# Shaping a helical minibinder to RecX

An arginine sits in a loop between two helices of the target, regulatory protein RecX from an Acidobacteriota bacterium. Its positive charge borders a patch of hydrophobic side chains, and a two-helix binder of 63 residues lies across both. The structures and outcomes that follow are model predictions, and none has been checked by experiment.

Target sequence: MREGDLLDRAMRLLAIRDHSEAELARKLFRHGSSAEVQAVLADLRARGYLNDQALGYRRALYLRTRKLIGNQRIAHELQRLGLDAKIIGPILDQVEDEVPEAVSLQEAVRARVAKSKLPRTRAELKRLFDFAVRLGYPPAAVREVLEPFFAALGSGEAD

Starting binder: MSELEEEIEQLESQLAELNNALEAAKNYKPPDSKRAKRKIKFLEGFIEIVEKNLKKAKKKLAQ

The predicted pose of the binder on its target:
Amino acid sequence: MREGDLLDRAMRLLAIRDHSEAELARKLFRHGSSAEVQAVLADLRARGYLNDQALGYRRALYLRTRKLIGNQRIAHELQRLGLDAKIIGPILDQVEDEVPEAVSLQEAVRARVAKSKLPRTRAELKRLFDFAVRLGYPPAAVREVLEPFFAALGSGEAD
Amino acid sequence: MSELEEEIEQLESQLAELNNALEAAKNYKPPDSKRAKRKIKFLEGFIEIVEKNLKKAKKKLAQ
């Protein structure tokens, strides 16, 4: 496979959607040598068609703001995209500067309660707690957000 | 006590605890920080939800 043909194939893939370098490399290895693939990837990076930092940031910001996802799950999703572990932390730091994890947690809990019912039993509160942890939020942060509701169960104990 | 009366008591307990947390957040140092403002907004949102549910439950009990 000539380098020019491999480049044409890479450009066709990128025209459909963004790819991480690792994802694109995996697809190109079917059609070219390692040296040819590395040369194409370097060329695309230099031209600005590949930028794992930018791709990761856009994906993480989307997950934070539109899906209200916590850092643990965002990191897992970025790893699944093939992003180098060394850039995931910095990406999460960038997202934190724009939309703090604490803010998205508060909104996720509010939205869940608004669409269902107020948790009135220990079992209902545990389900809400587990829901937030499953979204990728730290259990300690979730406990802090839900503290008034847990305290209200203790306050109602006499009746 | 009826199920509706139990619901009202639980909602009143939740409202009391949310108001306690709201007052605590108003006393965060430094005052008017972004952290304090975010916590206050969050708590006010939940207080509104609890108040709506409490009003509906009390109206139903009166009927």

Every change is in the binder, and residues numbered above 100 belong to the target. Binder helix 1 reaches the target's Arg120 and the stretch from Pro148 to Ala152. Helix 2 sets Phe46 among Val109, Val113, Leu118 and Phe149. Each mutant is made from and compared with the incumbent, the best design so far.

## Contacts along both helices

With glutamate 17 changed to lysine, leucine 18 to alanine and isoleucine 49 to leucine, the binder's hold is predicted to loosen greatly. Glu17 and Leu18 rest against the target's Pro148, and Ile49 against Leu118. The mutant cannot be placed reliably, so lost hydrophobic contact is only a possible cause.

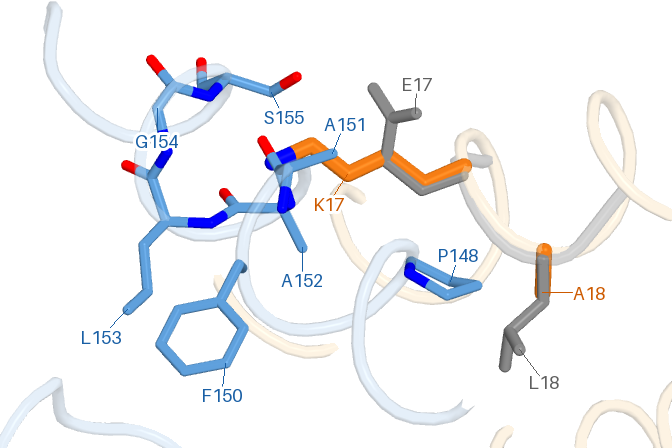
Glutamate 17 to lysine and leucine 18 to alanine, overlaid on the earlier pose near Pro148 and Ala152, with old side chains gray, new ones orange and target residues blue. Here and below, any dashes link polar atoms that lie close in one sampled model; the text follows the consensus of the predictions, so the two can differ.

In the mutant with glutamine 14 to serine, valine 50 to tyrosine and asparagine 53 to alanine, predicted recognition is far poorer, and its position is uncertain. Gln14 hydrogen-bonds to the backbone of the target's Pro119, which serine may be too short to reach. Val50 and Asn53 adjoin Leu118, where tyrosine may be too bulky.

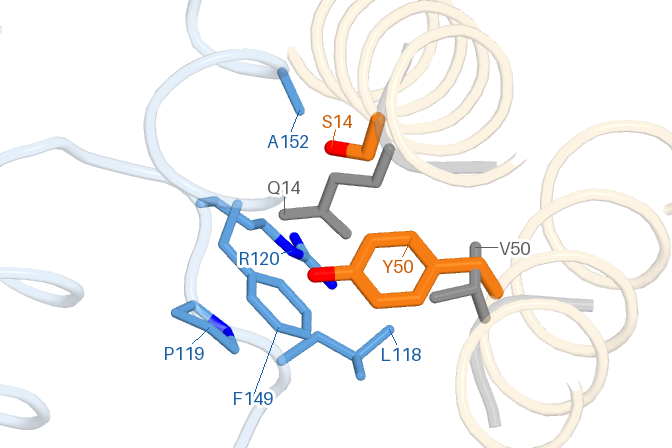
Glutamine 14 to serine and valine 50 to tyrosine, with the target's Leu118, Pro119 and Phe149.

Modeling suggests that on changing alanine 21 to glycine, arginine 35 to methionine and leucine 43 to isoleucine, the binder loses much affinity. No dependable pose emerges. The original residues only graze the target's Pro148 or Glu144, so contacts explain little, although glycine may weaken helix 1.

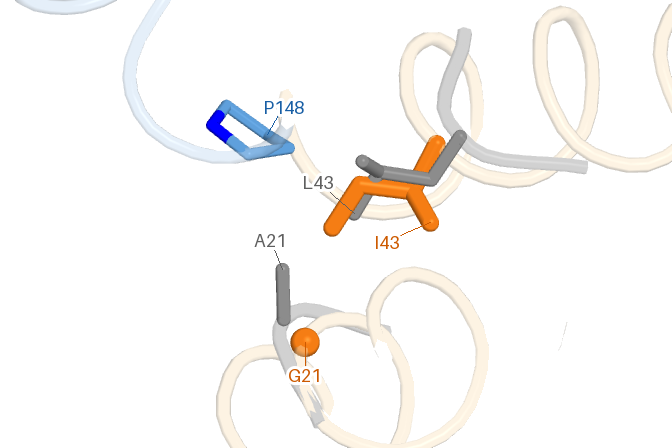
Alanine 21 to glycine and leucine 43 to isoleucine, beside the target's Pro148.

Leucine 11 to valine, lysine 39 to glutamine and isoleucine 49 to glutamine give a large predicted affinity loss, again without a trustworthy pose. Only Ile49 has a substantial contact, with the target's Leu118, and a polar amide may suit that hydrophobic neighbor poorly.

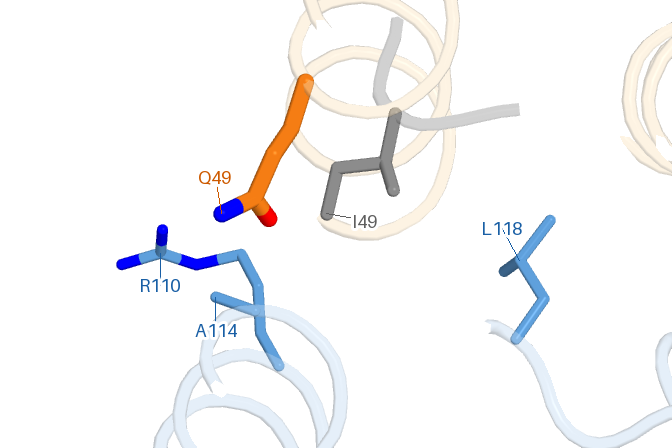
Isoleucine 49 to glutamine, with the target's Arg110, Ala114 and Leu118.

## The Val145 surface and the Arg120 loop

Per the model, binding after phenylalanine 42 to leucine moves upward, and this mutant becomes the incumbent. Leucine meets the same target residues, Gln106 and Val145, while Ile49 gains contact with Val113. The smaller side chain probably lets helix 2 settle more closely.

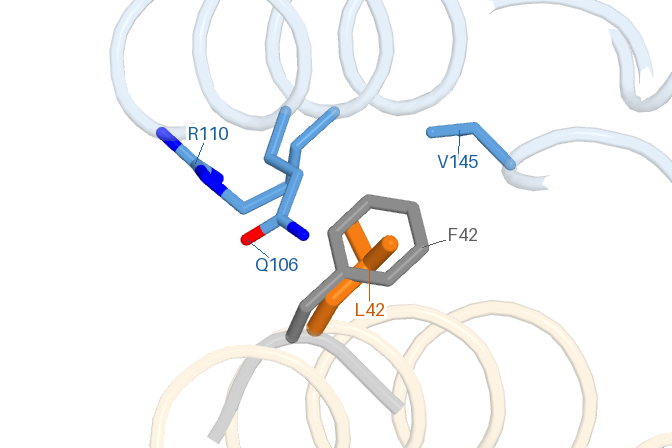
Phenylalanine 42 to leucine, with the target's Gln106 and Val145.

When glutamine 10 becomes tryptophan, leucine 11 phenylalanine and glutamine 14 glutamate, the hold is expected to loosen sharply. Both rings find contacts around the target's Arg120, and Trp10 hydrogen-bonds to the Pro119 backbone. Position 14 loses its own bond there, consistent with glutamate having no side-chain hydrogen to donate. More contact need not mean a better design.

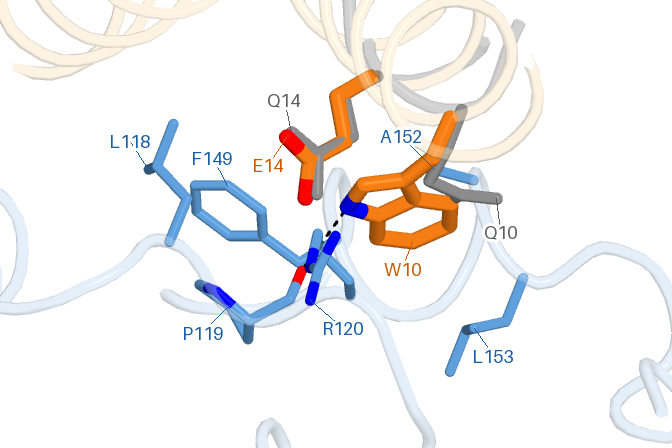
Glutamine 10 to tryptophan and glutamine 14 to glutamate, around the target's Pro119 and Arg120.

With glutamate 7 to arginine, serine 13 to asparagine and arginine 35 to tyrosine, modeled recognition is much poorer. The salt bridge from Glu7 to the target's Arg120 gives way to two neighboring positive charges, which probably repel. Position 13 also loses its hydrogen bond to the Ala152 backbone, and position 35 trades a salt bridge with Glu144 for a hydrogen bond.

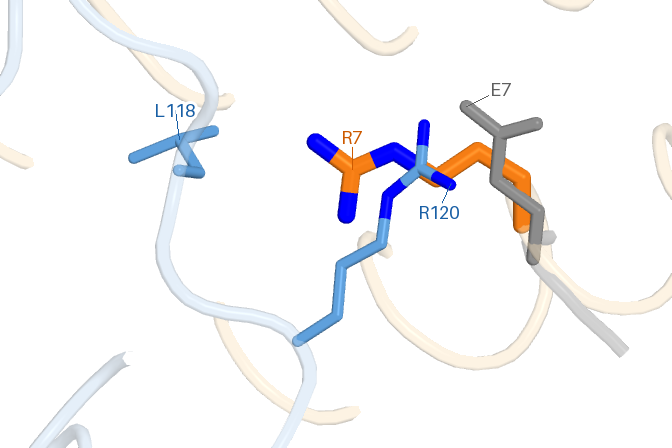
Glutamate 7 to arginine, with the target's Leu118 and Arg120.

On changing glutamine 10 to tyrosine, lysine 26 to glutamate and asparagine 53 to lysine, the binder is predicted to lose affinity. Lys53 gains hydrogen bonds to the target backbone at Val113, Ala114 and Ser116, while position 26 stays clear of the target. Tyr10 bonds to the Pro119 backbone, but Gln14 no longer does, and Ser13 releases Ala152. This rearrangement of helix 1 may outweigh the gains.

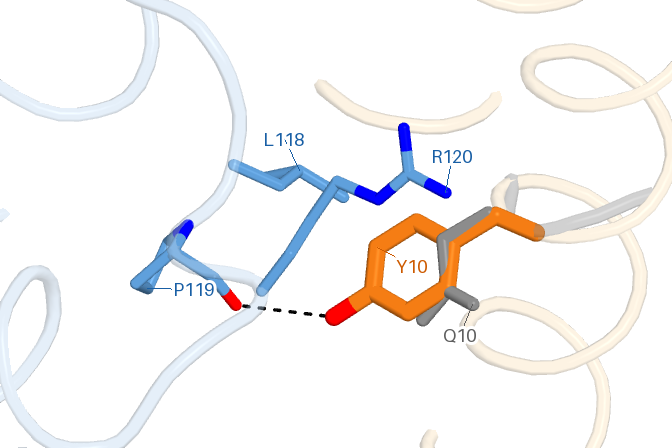
Glutamine 10 to tyrosine beside the target's Leu118, Pro119 and Arg120, with the old binder overlaid on the new pose.

## The hydrophobic patch and its rim

Arginine 38 to lysine, phenylalanine 46 to tryptophan and isoleucine 49 to threonine bring a steep predicted loss, with no credible placement. Tryptophan may overfill the space that Phe46 occupies among the target's Val109, Val113 and Phe149. Threonine offers less hydrophobic surface to Val113 and Leu118, and Arg38's contact with Val103 is also at stake.

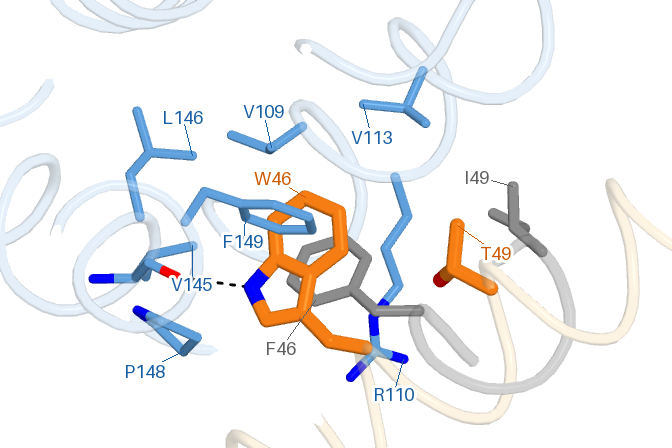
Phenylalanine 46 to tryptophan and isoleucine 49 to threonine, with the target's Val109, Val113 and Phe149.

After glutamine 10 to phenylalanine, alanine 21 to isoleucine and proline 30 to aspartate, computed binding moves far downward, and the pose is unresolved. Gln10 lies against the target's Arg120, Ala21 skims Pro148, and Pro30 sits in the binder's loop without a steady contact. Crowding or an altered turn could be responsible.

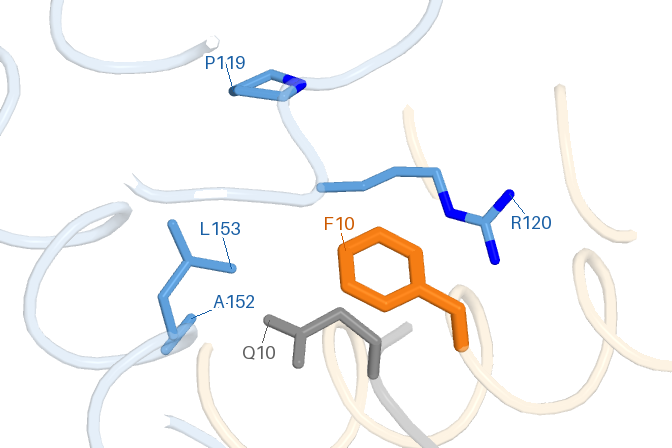
Glutamine 10 to phenylalanine, near the target's Pro119, Arg120 and Ala152.

Provided glutamate 17 to glutamine, asparagine 19 to lysine and valine 50 to alanine are present, the hold is predicted to tighten, and all three are carried forward. Gln17 keeps only the target's Ala152 as a partner, Ala50 just brushes Leu118, and Lys19 makes no steady contact. Elsewhere, Leu11 reaches Arg120, Gln14 reaches Leu118 and Leu18 reaches Phe149, though other contacts lapse. Helix 1 may sit better, but no single change can take the credit.

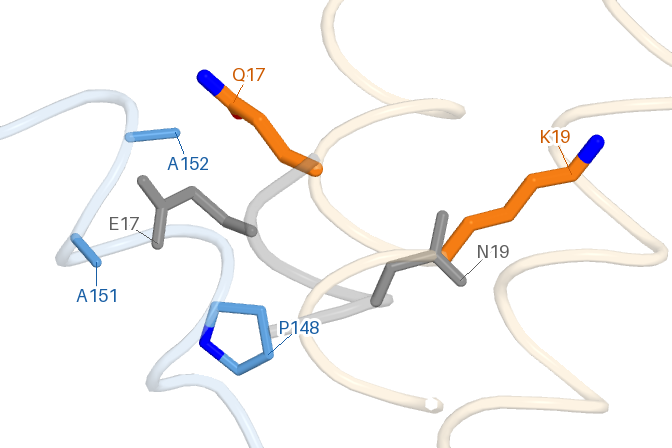
Glutamate 17 to glutamine and asparagine 19 to lysine, with the target's Pro148, Ala151 and Ala152.

In the mutant with leucine 18 to methionine, phenylalanine 46 to arginine and asparagine 53 to serine, predicted recognition is far poorer, and no reliable complex results. Leu18 and Phe46 both meet the target's Phe149, while Asn53 is peripheral. Putting arginine's charge into the hydrophobic patch is the likeliest problem.

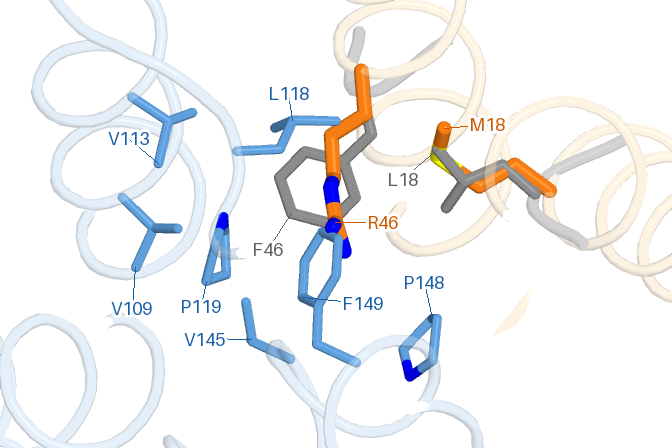
Phenylalanine 46 to arginine and leucine 18 to methionine, overlaid on the earlier pose near the target's Val109, Val113 and Phe149.

## The exposed backbone around the patch

Modeling suggests that with leucine 4 to isoleucine, alanine 21 to glutamine and asparagine 53 to lysine, the binder gains affinity, making this mutant the incumbent. Ile4 has no steady target contact. Gln21 hydrogen-bonds to the backbone of Pro148, and Lys53 to that of Ala114 and Ser116. Long donor side chains plausibly suit the carbonyls exposed near a helix end or a bend. Lys53 appeared earlier in a poorer mutant, but here Gln14 keeps its Pro119 bond and adds one to Arg120.

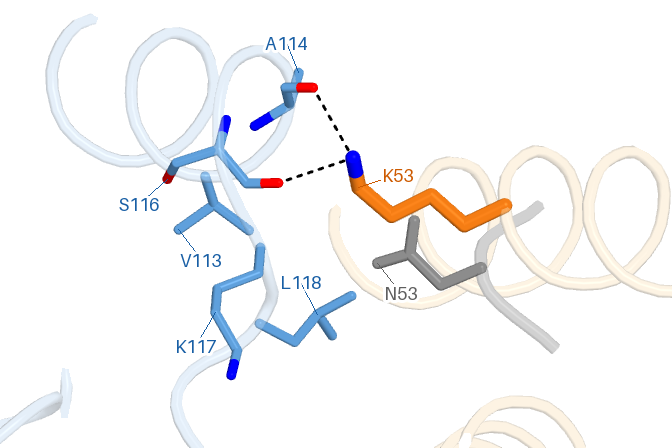
Asparagine 53 to lysine, with the target's Ala114, Ser116 and Leu118.

Phenylalanine 46 to tyrosine gives a predicted affinity loss. The ring stays against the target's Val109 and Phe149, reaches Pro148, and gains a hydrogen bond to the Val145 backbone. However, the salt bridges of Glu7 and Arg35 disappear, as does Gln14's hydrogen bond to Arg120. Accommodating the hydroxyl may shift the whole binder.

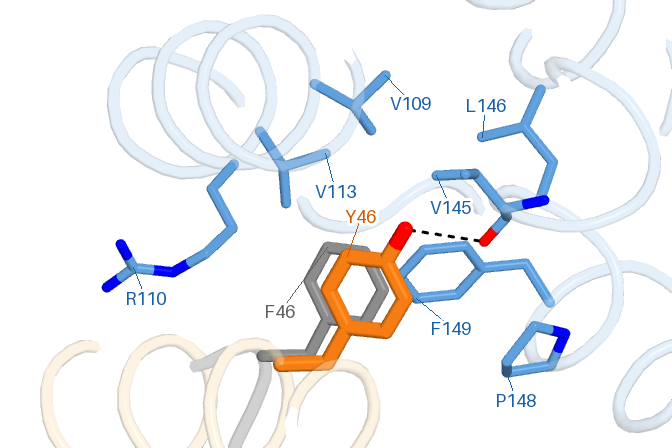
Phenylalanine 46 to tyrosine, among the target's Val109, Val145 and Phe149.

Per the model, binding after glutamine 21 to histidine, leucine 42 to glycine and lysine 53 to phenylalanine moves downward. His21 and Phe53 still touch the target but lose the backbone hydrogen bonds of their predecessors. Gly42 gives up Val145 and scarcely reaches Gln106, suggesting that this position can be too small.

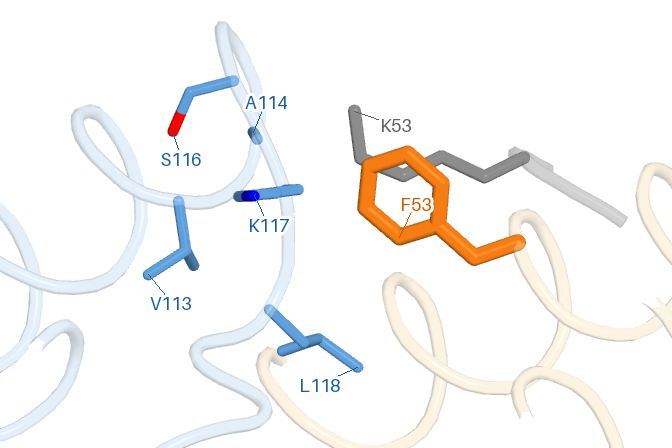
Lysine 53 to phenylalanine, with the target's Ser116, Lys117 and Leu118.

With glutamine 14 to glutamate, lysine 39 to asparagine and alanine 50 to serine, the hold is expected to loosen greatly, and the pose becomes uncertain. Glutamate might seem suited to the target's Arg120, but it cannot replace Gln14 as a donor to Pro119. Serine also puts a hydroxyl beside Leu118, while Lys39 has only faint contacts to lose.

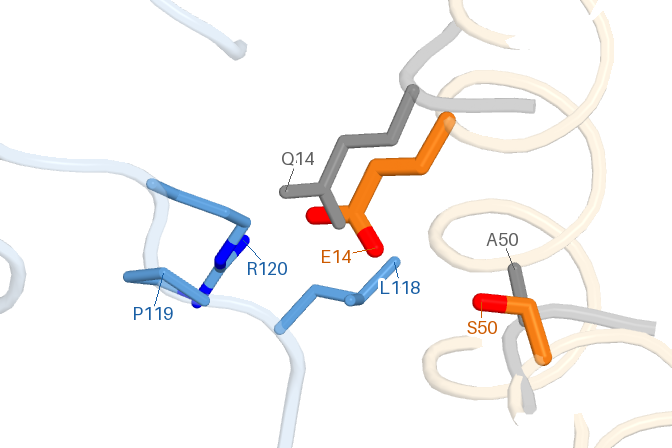
Glutamine 14 to glutamate and alanine 50 to serine, with the target's Leu118, Pro119 and Arg120.

## What the RecX surface asks for

The best design carries Ile4, Gln17, Lys19, Gln21, Leu42, Ala50 and Lys53. It is predicted to bind far better than the starting binder, and its interface is modeled with confidence.

Final binder: MSEIEEEIEQLESQLAQLKNQLEAAKNYKPPDSKRAKRKIKLLEGFIEIAEKKLKKAKKKLAQ

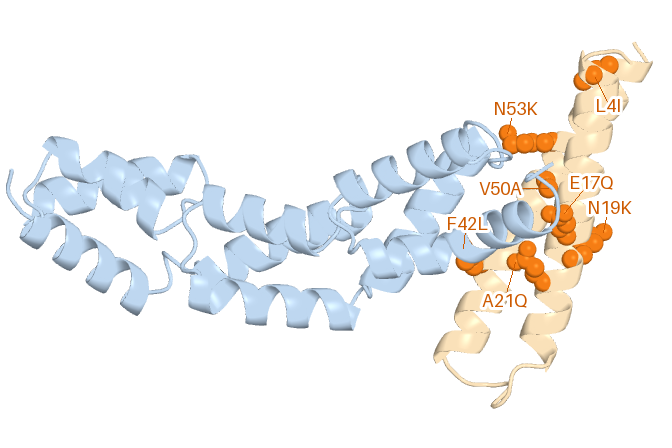
The final complex, with the target pale blue, the binder pale orange and side chains that differ from the start as orange spheres.

The predictions favor a closely fitted hydrophobic center on the binder: leucine at 42 against Val145, phenylalanine at 46 against Val109 and Phe149, isoleucine at 49 against Val113, and a small alanine at 50 beside Leu118. Around it, they favor long hydrogen-bond donors to the target backbone, namely Gln14, Gln21 and Lys53. Complementary charges complete the rim, with Glu7 facing Arg120 and Arg35 facing Glu144.

The models argue against a larger or charged residue at 46, polar residues at 49 and 50, glycine at 42, rings at 10, serine or glutamate at 14, and positive charge at 7. Only leucine at 42 and tyrosine at 46 are examined alone, so the other preferences are inferences from combined changes.